The target is the bacterial 50S ribosomal protein L29.

Target sequence: MSRFIGGSAGAMAREIAEGFIIVTQNTLRRFTPEELRQLQFEIDKLLTALRAEQSPTDDPLTVQKRNRKISRLTQVTQIVQTLLQQRRG

Starting binder sequence: SEEEEFRQLLRGLLEDIIRLFEASGVTPVDVDVEALVERAIRFRNRSRLRNIIEWNYDQVLEDGDIDEDARRTLDARYKAFEKALAAAQ

Every structure and binding outcome described here is a computer prediction, not a laboratory measurement.

## Val31 and Asp63

What happens when the binder has phenylalanine in place of Val31 and asparagine in place of Asp63? This design is expected to be a much stronger binder, and it becomes the best design so far. Val31, in a loop, lies against the target's Ile22, while the larger ring also reaches Phe20 and Ile21. Position 63, on the third helix, loosens its contact with the target's Asn26. Fuller coverage of the hydrophobic patch probably explains the gain, though the substitutions are not tested separately.

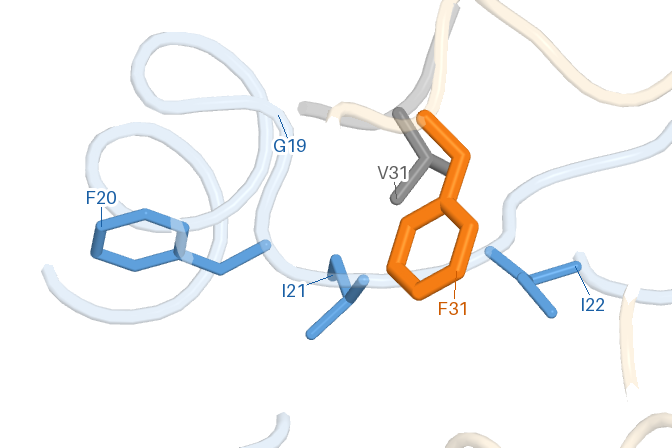
Phenylalanine in place of Val31 near Gly19, Phe20, Ile21 and Ile22, with the old side chain gray, the new one orange and the target's residues blue. Dashes in these pictures mark polar contacts in a single prediction; the description keeps to bonds found in a majority of the models.

## Phe43 and Trp55

What about valine in place of both Phe43 and Trp55? The pair is predicted to be highly deleterious. Trp55, on the third helix, spreads across the target's Ile5, Met12, Ile21 and Thr27 and hydrogen-bonds to the backbone of Ile22. Valine only grazes Ile5 and Ile21, and its side chain cannot donate a hydrogen bond. Phe43 has just a faint contact with the target's Phe20 to lose, so the missing tryptophan is the likelier cause.

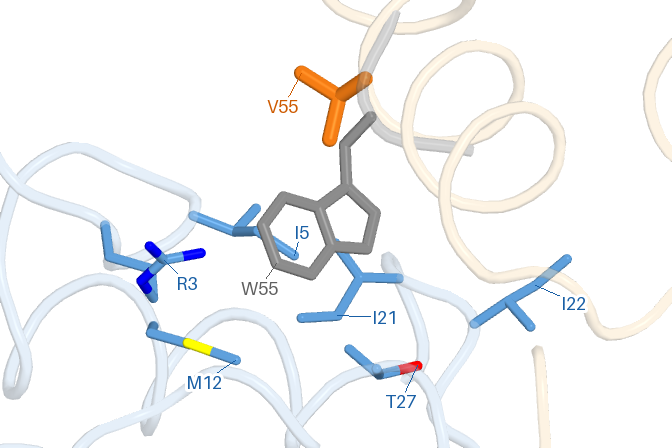
Valine in place of Trp55, with the target's Ile5, Met12, Ile21, Ile22 and Thr27.

## Val29 and Phe31

How does the loop respond to leucine in place of Val29 and tryptophan in place of Phe31? These substitutions are expected to hurt badly. Val29 pairs backbone to backbone with the target's Val23 and nestles among Val23, Arg72, Gln75 and Val76; leucine retains only Gln75. Tryptophan gains a hydrogen bond to the backbone of the target's Phe20 but gives up Ile21. The extra bulk may push the loop out of alignment.

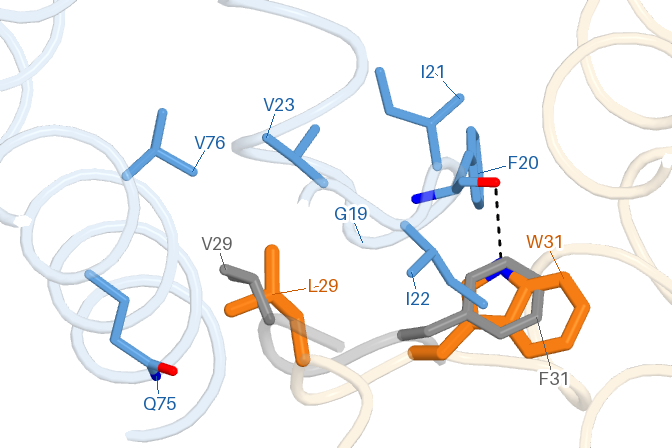
Leucine in place of Val29 and tryptophan in place of Phe31, near the target's Gly19 to Val23, Gln75 and Val76.

## Phe43 and Gln59

Where do isoleucine in place of Phe43 and asparagine in place of Gln59 lead? The result is expected to be a weaker binder. Gln59, on the third helix, touches the target's Ile22 and Thr27 and hydrogen-bonds to Thr27. Asparagine, a carbon shorter, still touches Thr27 but loses the bond and Ile22. That reduced reach seems to outweigh the firmer contact Ile43 makes with the target's Phe20.

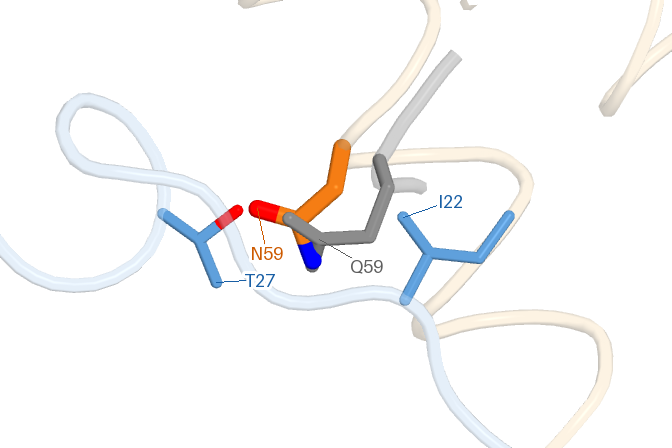
Asparagine in place of Gln59, beside the target's Ile22 and Thr27.

## Asp32 and Trp55

What comes of isoleucine in place of Asp32 and leucine in place of Trp55? Binding is predicted to be far weaker, and the binder cannot be placed reliably on the target. New contacts are therefore unknown, but the old chemistry offers clues. Asp32, in the loop, forms salt bridges with the target's Arg68 and Arg72, which uncharged isoleucine cannot do. Leucine lacks tryptophan's breadth and hydrogen-bond donor. Either loss could be responsible.

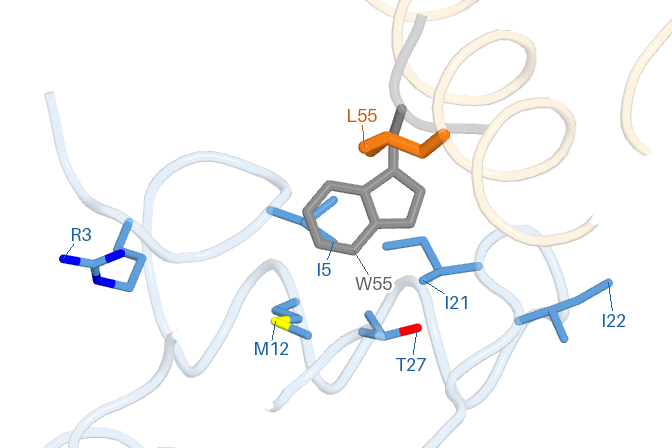
Leucine in place of Trp55, with the target's Ile5, Met12, Ile21, Ile22 and Thr27.

## Asn56 and Glu62

How does the third helix fare with histidine in place of Asn56 and glutamine in place of Glu62? The combination is expected to hurt severely. Asn56 hydrogen-bonds to the target's backbone at Phe20 and Ile22, whereas histidine keeps only the bond to Ile22. Neighboring Trp55 also loses its backbone bond and its contact with the target's Ile21, suggesting that the new ring disturbs a close fit. Gln62 rests against the target's Arg30 without the former salt bridge, though that loss need not be the cause.

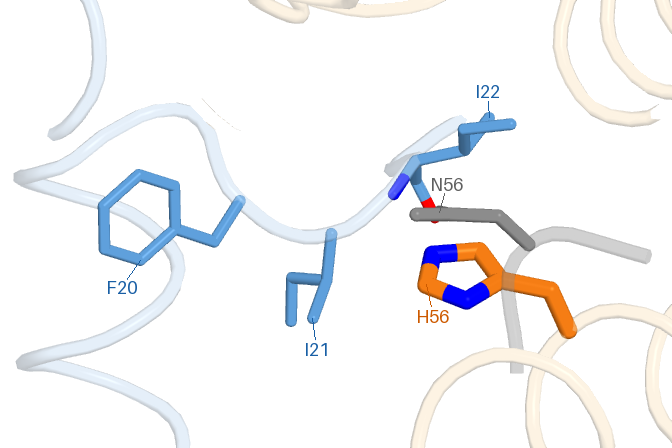
Histidine in place of Asn56, next to the target's Phe20, Ile21 and Ile22.

## Ile52 and Glu62

And with valine in place of Ile52 and arginine in place of Glu62? This pair is predicted to be deleterious. Ile52, also on the third helix, meets the target's Glu15 and Phe20; the smaller valine keeps Phe20 and trades Glu15 for Ile5. Arg62 gains a hydrogen bond through its backbone to the target's Asn26, but puts a positive charge beside Arg30. Repulsion and altered packing may both contribute.

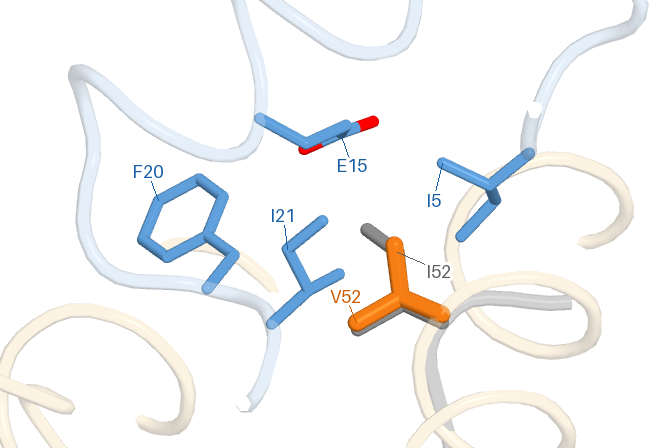
Valine in place of Ile52, among the target's Ile5, Glu15, Phe20 and Ile21.

## Ile52 and Asn56

What follows from threonine in place of Ile52 and arginine in place of Asn56? This design is expected to be a far weaker binder, with no dependable binding arrangement to inspect. Threonine brings a polar hydroxyl to a position that faces the target's Phe20. Long, charged arginine is presumably a poor match for the backbone hydrogen bonds that compact asparagine makes.

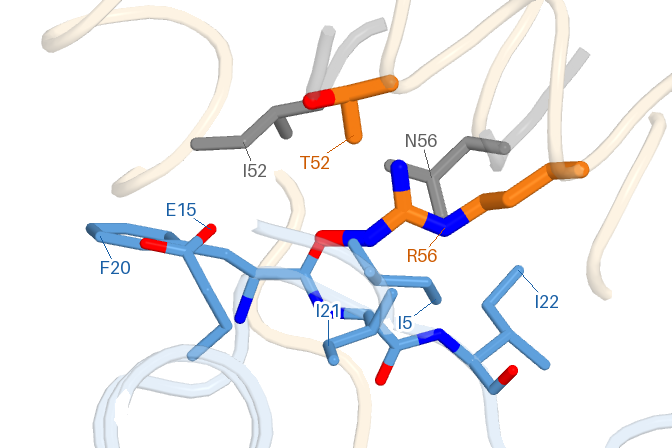
Threonine in place of Ile52 and arginine in place of Asn56, with the target's Ile5, Glu15 and Phe20 to Ile22.

## Arg7 and Glu62

What is the effect of glutamine in place of Arg7 and methionine in place of Glu62? Together they are predicted to be beneficial, and both carry forward into the new best design so far. Position 7, on the first helix, makes no lasting target contact either way. Met62 gives up the salt bridge but lies along the target's Arg30, and its backbone hydrogen-bonds to Asn26. Ile52 also gains contact with the target's Ile21. The salt bridge thus appears dispensable, perhaps because methionine suits the nonpolar stem of arginine, although Gln7 could contribute indirectly.

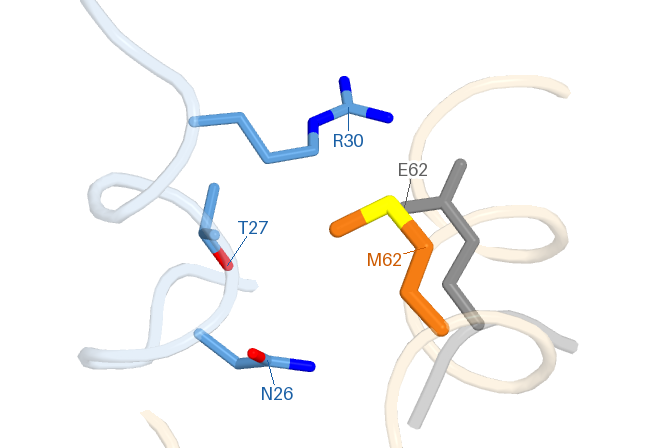
Methionine in place of Glu62, near the target's Asn26, Thr27 and Arg30.

## Glu34 and Ala76

What do aspartate in place of Glu34 and glycine in place of Ala76 do to the binder? They are predicted to be neutral and are not kept. These positions, on the second and fourth helices, have no persistent contact with the target before or after, which probably explains why so little changes.

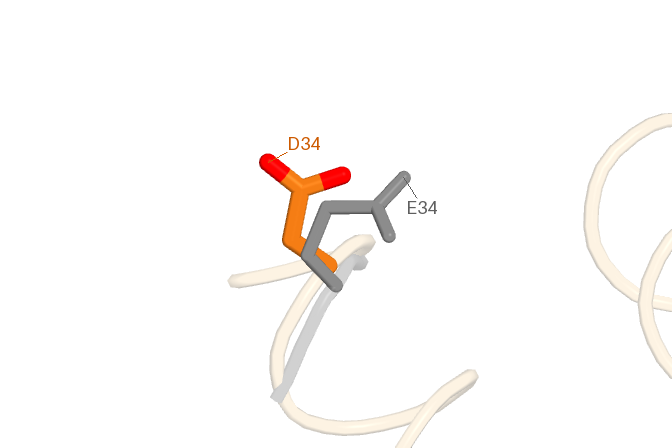
Aspartate in place of Glu34, with no target residue close enough to be drawn.

## Pro28 and Gln59

How about isoleucine in place of Pro28 and glutamate in place of Gln59? Predicted binding is about the same, so the best design so far stands. In the loop, isoleucine takes over proline's contacts with the target's Ile22 and Thr24. Glutamate, similar in length to glutamine, preserves its contacts and hydrogen bond and adds a salt bridge to the target's Arg30. An extra charge pair need not pay off, possibly because charged groups are already well satisfied by water.

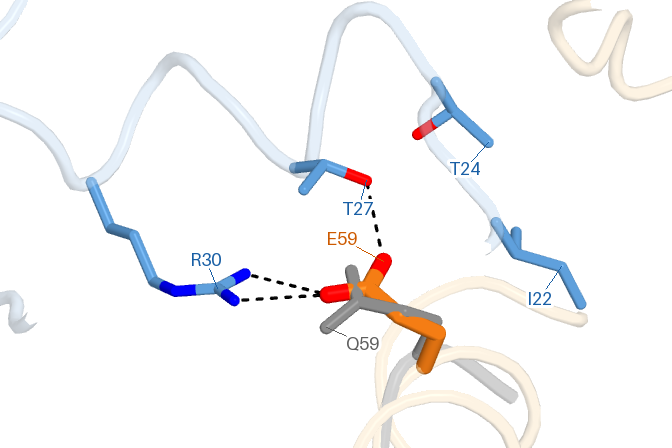
Glutamate in place of Gln59, with the target's Ile22, Thr24, Thr27 and Arg30.

## Ile17 and Ile52

What if the binder has alanine in place of Ile17 and valine in place of Ile52? The substitutions are expected to hurt. Position 17, on the first helix, only brushes the target's Ile22 in either form. Ile52 spans the target's Glu15, Phe20 and Ile21, while valine holds only Phe20. Both designs with Val52 fall behind, which suggests that isoleucine's extra carbon matters, though each carries another substitution.

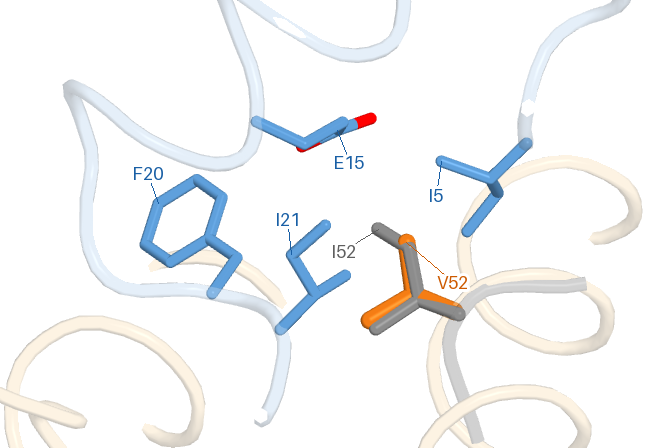
Valine in place of Ile52, with the target's Ile5, Glu15, Phe20 and Ile21.

## Thr27 and Gln59

What does proline in place of the binder's Thr27 do alongside glutamate in place of Gln59? This design is expected to be a weaker binder. Glu59 again keeps glutamine's contacts and bridges to the target's Arg30. Loop position 27 goes from no regular contact to a light touch on the target's Thr24, while the binder's Pro28 slips off that residue. The loop may shift, but these small differences do not clearly explain the decline.

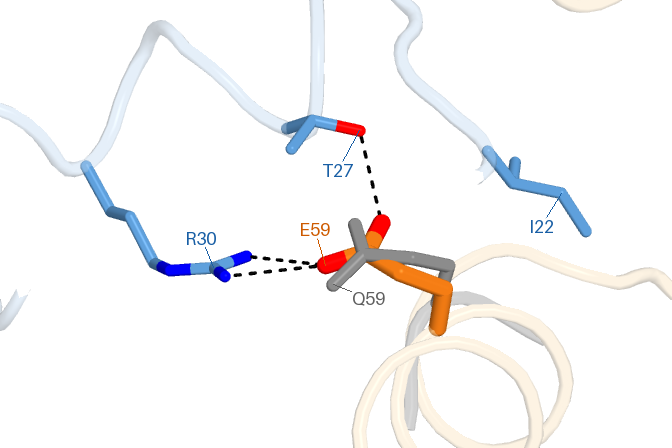
Glutamate in place of Gln59, beside the target's Ile22, Thr27 and Arg30.

## Phe31 and Gln59

What happens with serine in place of Phe31 and methionine in place of Gln59? The change is predicted to be deleterious. Small, polar serine only skims the target's surface where the ring covers Phe20, Ile21 and Ile22. Methionine stays against the target's Thr27 but loses the hydrogen bond and the contact with Ile22. Both positions give up useful-looking interactions, so the cost may be shared.

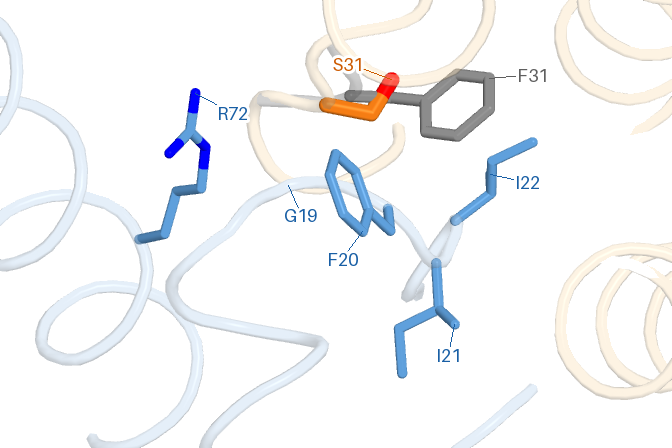
Serine in place of Phe31, near the target's Gly19 to Ile22 and Arg72.

## Thr27 and Pro28

How does the binder's loop take proline in place of Thr27 and isoleucine in place of Pro28? The pair is expected neither to help nor to hurt, and is not adopted. Pro27 newly grazes the target's Val23 and Thr24, and Ile28 maintains the contacts with Ile22 and Thr24. Proline at 27 therefore seems tolerable here, where its neighbor stays against the target.

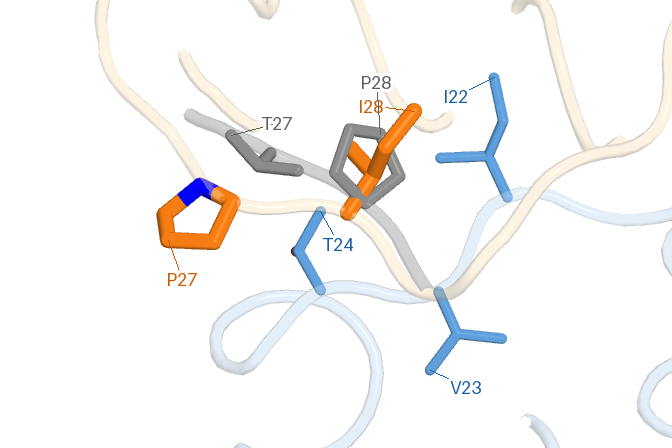
Proline in place of Thr27 and isoleucine in place of Pro28, with the target's Ile22, Val23 and Thr24.

## Asn56 and Gln59

What results from phenylalanine in place of Asn56 and arginine in place of Gln59? They are predicted to be strongly deleterious, leaving the binder's position on the target uncertain. Phenylalanine's ring cannot reproduce asparagine's hydrogen bonds, and arginine may bring an unwelcome positive charge near the target's Arg30. Histidine, arginine and phenylalanine at 56 all accompany large predicted losses, pointing to a need for a small polar side chain, although none is tested alone.

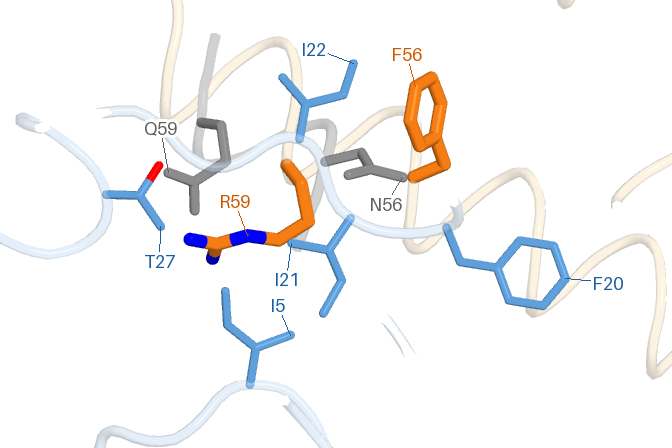
Phenylalanine in place of Asn56 and arginine in place of Gln59, with the target's Ile5, Phe20 to Ile22 and Thr27.

## Ile17 and Phe21

How does the first helix respond to valine in place of Ile17 and leucine in place of Phe21? These substitutions are predicted to be neutral, and the best design so far remains. Val17 brushes the target's Ile22 much as isoleucine does. Leu21 keeps the ring's contact with Ile22 but loses Thr24, and the binder's Pro28 parts from both. This edge of the interface appears forgiving.

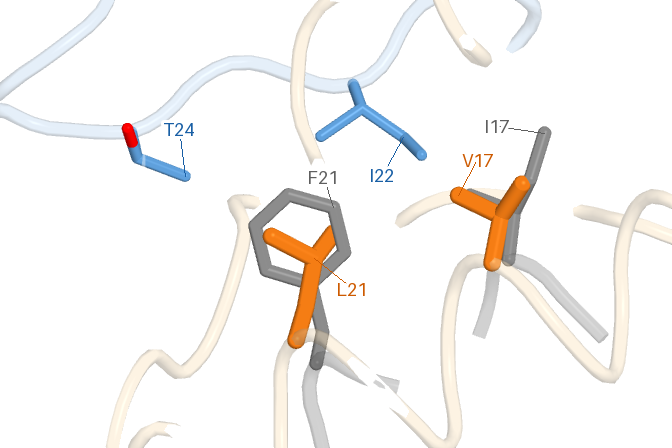
Valine in place of Ile17 and leucine in place of Phe21, near the target's Ile22 and Thr24.

## Phe21 and Pro28

And what of leucine in place of both Phe21 and Pro28? The design is expected to bind about as well as the best so far and does not replace it. Leu21 again touches the target's Ile22 without Thr24, while Leu28 covers both, as proline does. Several nonpolar shapes seem able to serve at these positions.

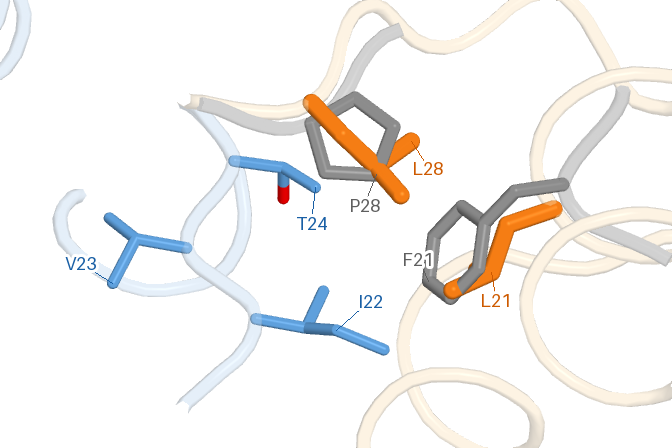
Leucine in place of both Phe21 and Pro28, with the target's Ile22, Val23 and Thr24.

## The overall best design

The best design has glutamine in place of Arg7, phenylalanine in place of Val31, methionine in place of Glu62 and asparagine in place of Asp63. It is expected to be a much stronger binder than the starting design, and its interface is predicted with confidence.

Final binder sequence: SEEEEFQQLLRGLLEDIIRLFEASGVTPVDFDVEALVERAIRFRNRSRLRNIIEWNYDQVLMNGDIDEDARRTLDARYKAFEKALAAAQ

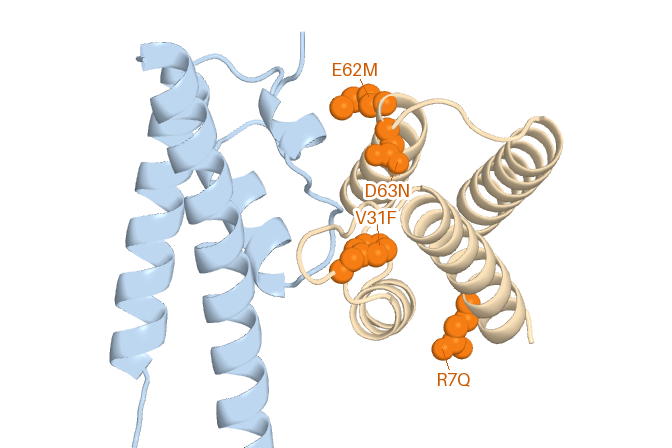
The whole final complex, with the target pale blue, the binder pale orange and the side chains that differ from the start as orange spheres.

What, then, does this target want? The predictions favor a binder that grips the target's loop from Gly19 to Thr24, covering its hydrophobic side chains and hydrogen-bonding to its backbone. In the binder's loop, that means compact Val29 paired with the target's Val23, phenylalanine at 31, and acidic Asp30 and Asp32 facing the target's Arg68 and Arg72. On the third helix, they favor isoleucine at 52, broad tryptophan at 55, small polar asparagine at 56, a hydrogen-bonding side chain of glutamine's length at 59, and methionine at 62. Positions 21 and 28 tolerate other nonpolar residues.

Since substitutions come in pairs, these individual preferences remain inferences. The predictions argue against shrinking residues 31, 52 or 55, enlarging residue 56 or the 29 and 31 pair, removing the charge at 32, and placing positive charge near the target's Arg30.